Q: The target is a bacterial DUF4398 domain-containing protein: MKMFKKLVPGLLIIVGLVACHPRPTEELAIADVALKAAQKVKADSLAPDFFRKAENFYLRAKKDFTEGYYDSCKKFANQARMMAEKAEYRALQKQTQIKNRVVGDDDASGGSSDPFKPKGAEGLK

The starting design is a 76-residue minibinder: SEKEEALERLKKLKFELFATSDEDEKAKILRKAVDIVKPVVDEEKKKLIEAIYKQAKKTGRYMSAFNMIEVILEEA

In silico complex, binder last:
Amino acid sequence: MKMFKKLVPGLLIIVGLVACHPRPTEELAIADVALKAAQKVKADSLAPDFFRKAENFYLRAKKDFTEGYYDSCKKFANQARMMAEKAEYRALQKQTQIKNRVVGDDDASGGSSDPFKPKGAEGLK
Amino acid sequence: SEKEEALERLKKLKFELFATSDEDEKAKILRKAVDIVKPVVDEEKKKLIEAIYKQAKKTGRYMSAFNMIEVILEEA
């Protein structure tokens, strides 16, 4: 009886210590929403390579979450988000290019604001 | 409805964000979007929106964050 009661408190302490490891639920949720935002602008058709990569990273993150590999899950969730954002940007670029061709103006100077280009590197090189 | 009014306010803010080049002003615009959406979504979505905001400040990808917040509102 005393041994059983002491085992129960000790088990709770061990479980509590394991449960302190943060689970990357935020990273998964952000990746999910990033994929939805990309799909809203037709990135699944306009930027299929980037969109498919984002989906594959997200599926890998979900698998790693289920298996308890939380550091790997966080890594793949962040990669899924980044690739989904890239797919979104690419899809919007293609939508703009289609619109410009219909208008009939050729603009070879194309001032692009690419959010994935390094900031400040222009002055260093 | 409250949701539809928030969506219209986001539409106006989105044009402001697109027109803005200053990083500190982009962060302020995204903060306004967060403040518009939080009252009309549940606690789980409030936490998610705040996490999206914090991440955008680290990465500088404010338009992508704005679009994610808009999707969360549309699905609310």

Where do they meet?

A: Binder helices 3 and 4 lie against a helical face of the target. The binder's Leu48, Ile52, Met68, Val71 and Ile72 cover a hydrophobic patch made of target Ala29, Ile30, Val33, Ala34 and Ala37. Around it, polar binder residues meet target Lys36, Lys40, Arg81, Glu85 and Glu88. Structures and outcomes alike are computed predictions here, not assay measurements. Each candidate is built on, and compared with, the best design so far, called the baseline.

Q: What does I52Y do, in binder helix 3?

A: It comes out far behind in the prediction. Ile52 rests against target Ile30, and with tyrosine there the binder cannot be placed reliably. The larger, more polar ring may fit poorly against the hydrophobic patch.

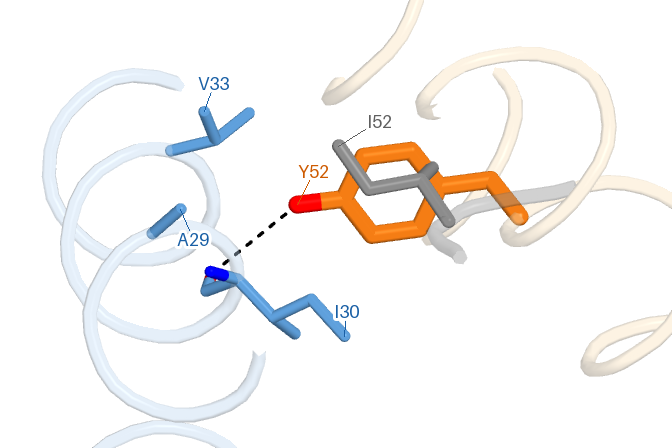
I52Y beside target Ala29, Ile30 and Val33, with the old side chain gray, the new one orange and target residues blue. In every panel, a dashed line is a polar contact in that particular model; only those that persist from model to model count as bonds in the text.

Q: What about E23A, Q55H, V71L and E75K together?

A: That candidate comes out behind. The binder shifts, and His55 hydrogen-bonds to target Glu26 where Gln55 bonded to Arg81. Leu71 loses valine's contacts with target Val33 and Ala37, Lys75 loses the salt bridge to target Lys36, and Ala23 gives up a faint touch on target Lys119. Binder Leu48 and Glu70 also part from target Ile30 and Lys40, respectively. Repulsion between the lysines may contribute, but no substitution is isolated.

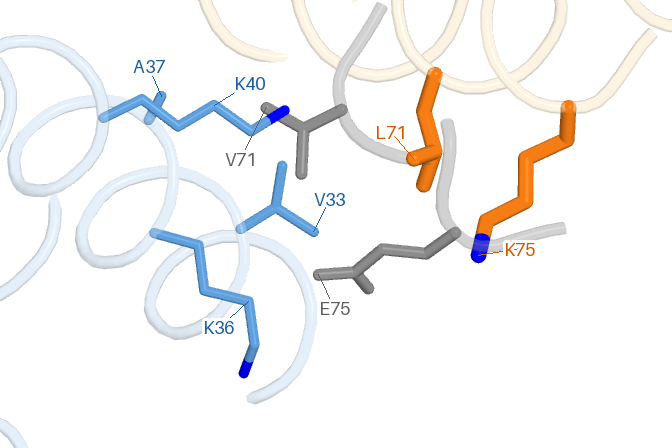
V71L and E75K with target Val33, Lys36, Ala37 and Lys40.

Q: And R61N, S64A, M68A and I72V?

A: The prediction puts them far behind, with no dependable arrangement of the complex. In the baseline, binder Arg61 and Ser64 meet target Glu85, Met68 spans target Ile30, Val33 and Ala34, and Ile72 touches Val33. Shrinking the two hydrophobic side chains plausibly hollows out the interface, though the polar changes could matter too.

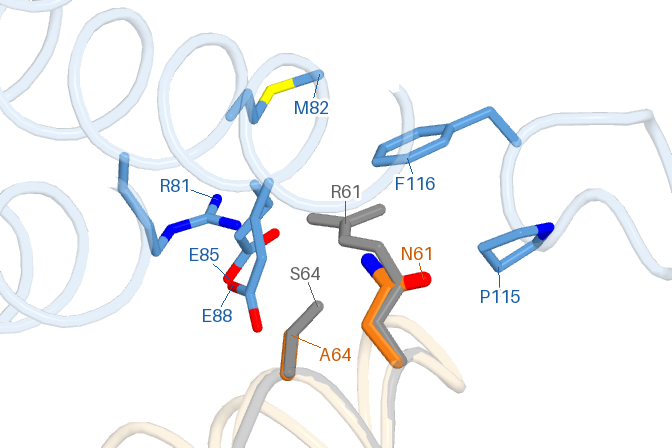
R61N and S64A laid onto the baseline pose, with target Arg81, Glu85, Glu88 and Phe116.

Q: How do E23Y, Q55W, R61I and E75D fare?

A: They come out far behind, and the binder's position is uncertain. Gln55's hydrogen bond to target Arg81 and Arg61's salt bridge to target Glu85 both rely on polar groups that give way to largely hydrophobic ones. Asp75 keeps its charge but has less reach toward target Lys36, while position 23 has little contact to lose. Any of these could share the blame.

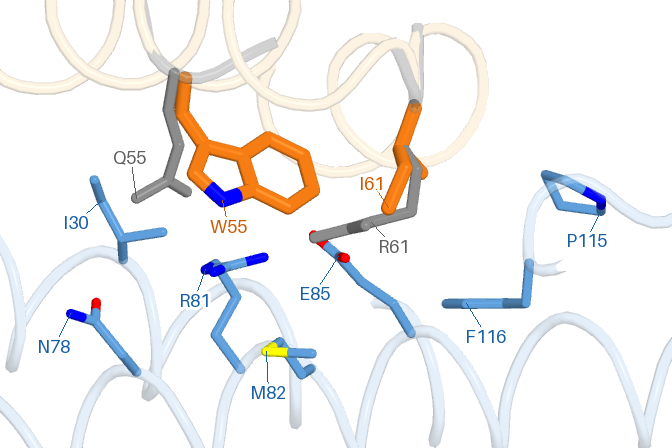
R61I and Q55W laid onto the baseline pose, with target Ile30, Asn78, Arg81 and Glu85.

Q: What happens with L48M, Q55N, N67D and I72Y?

A: This candidate lands far behind, without a trustworthy placement. Binder Leu48 normally covers target Ala29 and Ile30, and Ile72 covers target Val33, so the new shapes may disturb that fit. Asn55 is shorter than the glutamine that reaches target Arg81. Asp67 puts a negative charge where asparagine hydrogen-bonds to target Glu88, which could repel it.

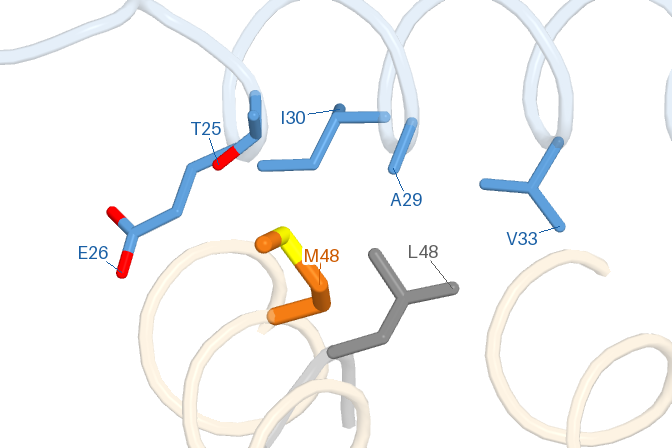
L48M with target Thr25, Glu26, Ala29, Ile30 and Val33.

Q: And I52N, R61W, I72L and E75R?

A: They come out behind in the prediction. The binder sits differently, with Trp61 against target Glu27 and Ile30, whereas Arg61 paired with target Glu85. Positions 52, 72 and 75 lose their steady contacts with target Ile30, Val33 and Lys36, respectively. The tryptophan's new contacts apparently do not make up for the rest, and the starting design remains the baseline.

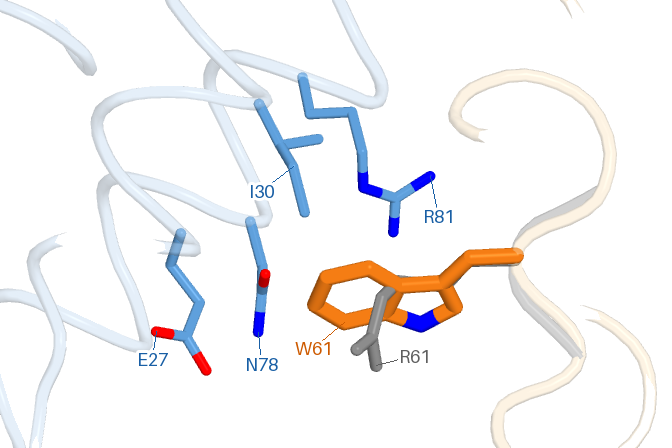
R61W with target Glu27, Ile30, Asn78 and Arg81, the old binder laid onto the new pose.

Q: What does M63F do, in binder helix 4?

A: It comes out ahead and is carried forward in the new baseline. Met63 has no steady contact with the target, and Phe63 only grazes target Leu92. A rigid aromatic ring might extend the hydrophobic contact or steady its own helix, but so light a touch does not fully explain the gain.

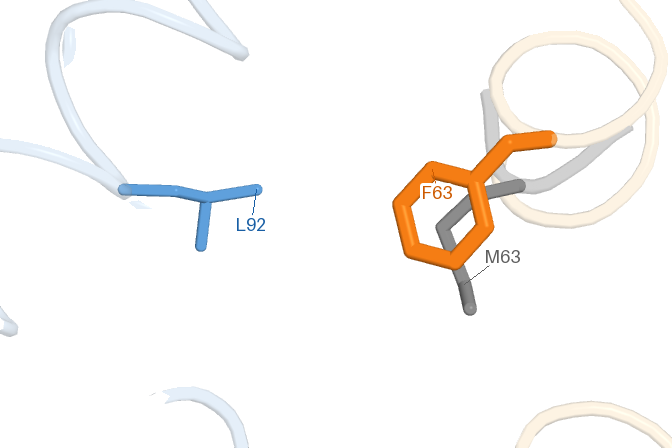
M63F beside target Leu92.

Q: How about A51K, Q55K, S64R and I72F?

A: That set falls far behind, and no reliable complex emerges. In the baseline, binder Ala51 and Ser64 fit against target Glu26 and Glu85. Positive replacements look complementary, but long side chains may lack room where small ones sit. Lys55 also brings a like charge toward target Arg81, and Phe72 adds bulk over target Val33.

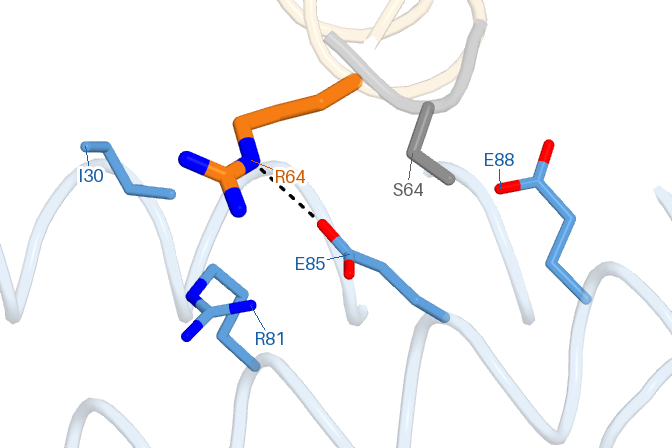
S64R with target Ile30, Arg81, Glu85 and Glu88.

Q: And Q55S, R61E, N67D and E70D?

A: The prediction places them far behind. The binder adopts another orientation, with Glu61 bridging to target Lys40, Asp67 bridging to target Arg81 while close to the like-charged Glu85, and Ser55 touching target Leu92. Asp70 loses the bridge that Glu70 made to Lys40. The altered charge pattern may favor this rearrangement, and new salt bridges alone need not mean a better design.

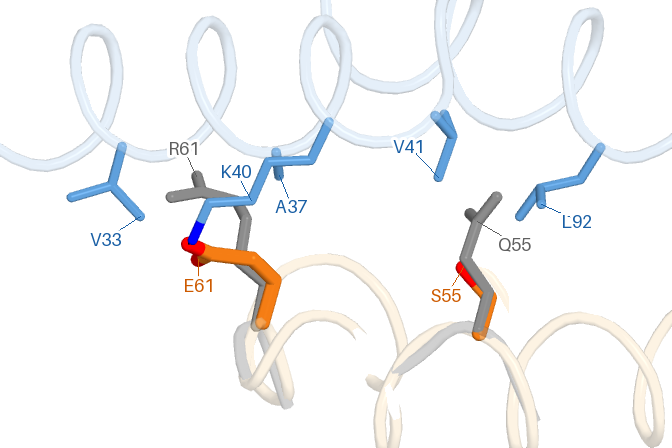
R61E and Q55S with target Val33, Ala37, Lys40 and Leu92, the old binder laid onto the new pose.

Q: What about S21D, Y53F, K54R and R61N?

A: This candidate comes out ahead, so all four join M63F in the baseline. Arg54, in helix 3, forms a salt bridge with target Glu26, where lysine had no steady partner. In the loop, Asn61 replaces arginine's salt bridge to target Glu85 with a hydrogen bond and removes a positive charge near target Arg81. Positions 21 and 53 make no steady target contact before or after. The changes at 54 and 61 are plausible causes, but neither is isolated, and R61N also appears in an earlier candidate that falls far behind.

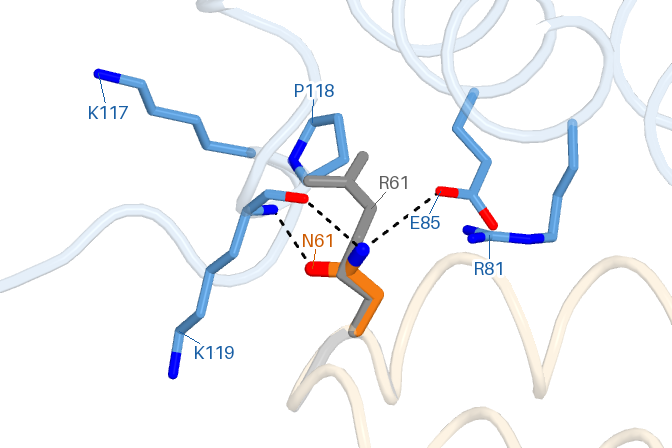
R61N with target Arg81, Glu85, Lys117, Pro118 and Lys119, the old binder laid onto the new pose.

Q: How do A51Q, R54G, M68N and I72L compare?

A: They come out far behind. Gly54 loses the bridge to target Glu26, and Asn68 keeps only target Val33 of methionine's partners, leaving Ile30 and Ala34. Binder Gln55 also stops resting on target Arg81. Gln51 does add a contact with target Ile30, and Leu72 still meets Val33. A polar residue on the hydrophobic patch and a flexible glycine within a helix are both likely costs.

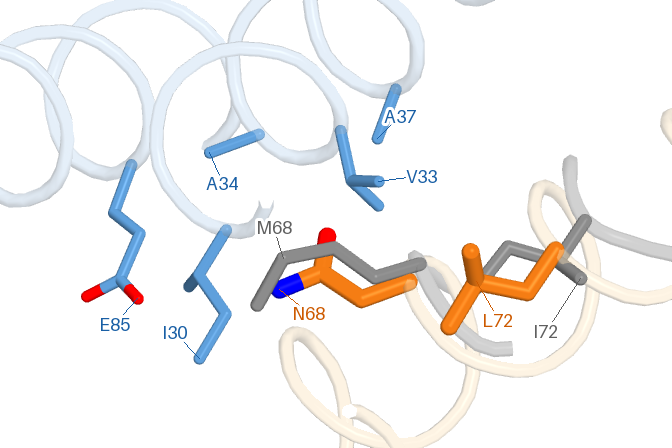
M68N and I72L with target Ile30, Val33, Ala34, Ala37 and Glu85.

Q: What does F18I do, in binder helix 1?

A: It comes out about level, and the baseline keeps Phe18. Neither side chain has a steady contact with the target, and another hydrophobic residue seems to be tolerated here.

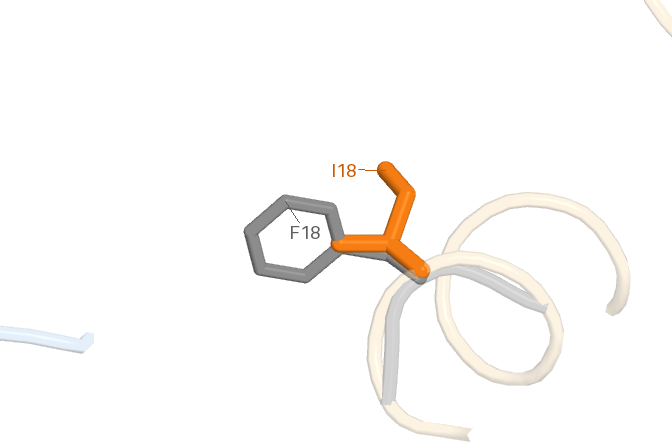
F18I, the old binder laid onto the new pose, with no target residue close enough to draw.

Q: And F18H?

A: Histidine comes out far behind. It has no steady target contact either, yet the binder shifts, so that its Asn67 no longer lies against target Glu88 and its Met68 leaves target Ile30. Since isoleucine is tolerated, position 18 may need hydrophobicity, more than a ring, to support the binder's own fold.

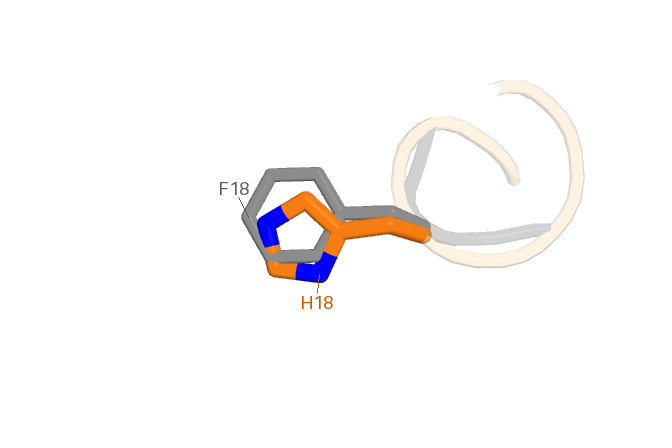
F18H, the old binder laid onto the new pose, with no target residue close enough to draw.

Q: What about L48I, I52W, N61Y and E75D?

A: They end up far behind, with the binder's placement unresolved. Ile48 changes the branching over target Ala29 and Ile30, and Trp52 may crowd Ile30, as suspected for tyrosine. Tyr61 replaces the small amide that bonds to target Glu85, and Asp75 shortens the acid facing target Lys36. Their separate effects cannot be told apart.

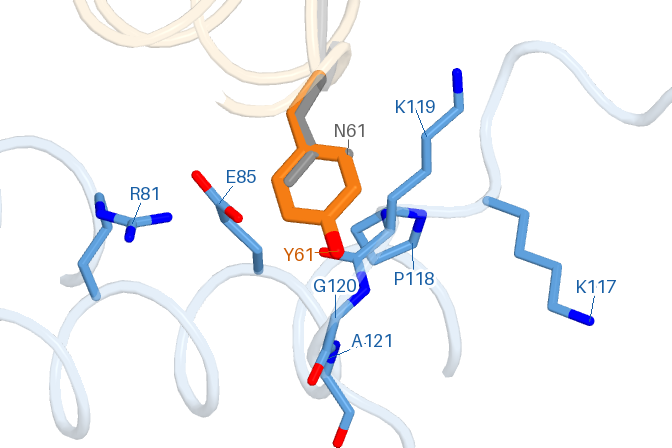
N61Y laid onto the baseline pose, with target Arg81, Glu85 and Lys117 through Ala121.

Q: How does E75Y fare, near the end of helix 4?

A: The prediction has it roughly even, so Glu75 stays. Tyrosine gives up the salt bridge to target Lys36 but still lies against that side chain. This suggests the charge is dispensable if the contact remains, perhaps because a ring can cover lysine's hydrocarbon stem.

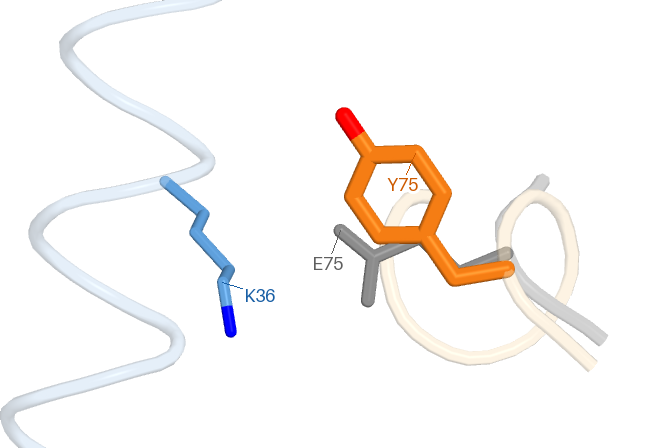
E75Y beside target Lys36.

Q: And N67M, in the same helix?

A: It comes out behind. Methionine still touches target Glu88 but cannot donate the hydrogen bond that asparagine does. That bond seems to matter, as expected for a carboxylate, which is poorly served by a nonpolar neighbor.

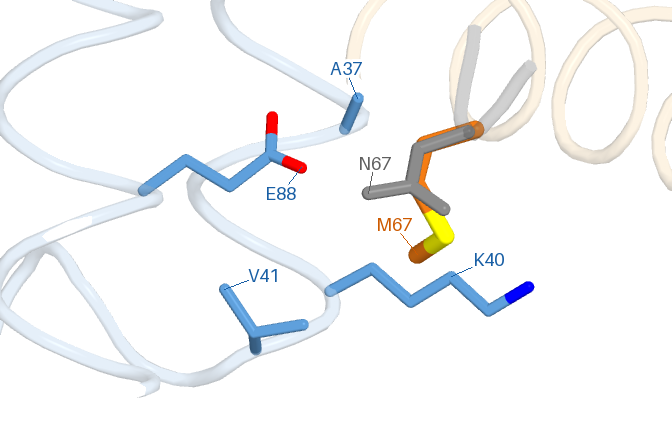
N67M with target Ala37, Lys40, Val41 and Glu88.

Q: What about N67H?

A: That one is about level, and Asn67 is retained. Histidine keeps the hydrogen bond to target Glu88 and touches target Ala37, while binder Glu70 loses its bridge to target Lys40. Taken with methionine's result, this points to a preference for a hydrogen-bond donor at 67.

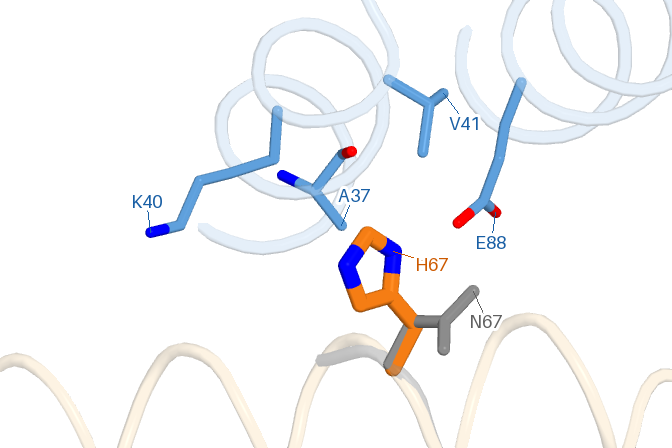
N67H with target Ala37, Lys40, Val41 and Glu88, the old binder laid onto the new pose.

Q: Which design is best overall?

A: The one carrying S21D, Y53F, K54R, R61N and M63F. It comes out far ahead of the start in the prediction, with a confidently modelled interface. Its sequence is: SEKEEALERLKKLKFELFATDDEDEKAKILRKAVDIVKPVVDEEKKKLIEAIFRQAKKTGNYFSAFNMIEVILEEA

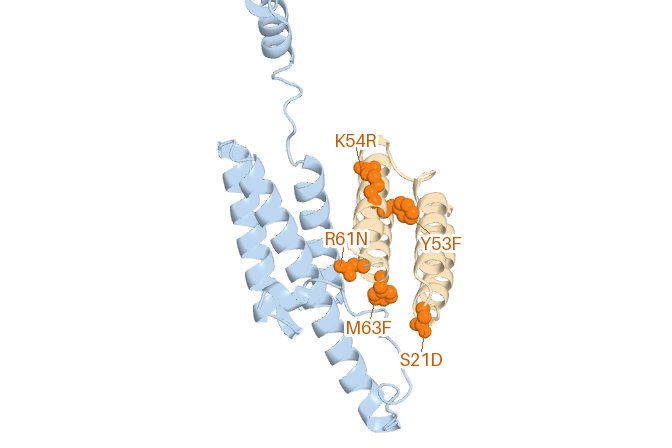
The final complex, with the target pale blue, the binder pale orange and side chains that differ from the start as orange spheres.

Q: So what does this target want from a binder?

A: The predictions favor a nonpolar, non-aromatic center. Binder Leu48 and Ile52 cover target Ala29 and Ile30, while Met68, Val71 and Ile72 cover target Ile30, Val33, Ala34 and Ala37. Small residues at binder 51 and 64 fit beside them, and Gln55 lies against target Ile30 and Arg81.

At the rim, they favor neutral hydrogen-bond donors at binder 61 and 67 for target Glu85 and Glu88, and arginine at 54 for target Glu26, though only 67 is varied alone. Binder Glu70 and Glu74 pair with target Lys40, either glutamate or tyrosine at 75 suits target Lys36, and phenylalanine is preferred to methionine at 63.

They disfavor tyrosine at binder 52, methionine at 67 and histidine at 18, even though 18 lies away from the target. With less certainty, because the substitutions come in groups, they also argue against a small or polar residue at 68, rings at 72, long positive side chains at 51 and 64, and an acid facing target Glu88.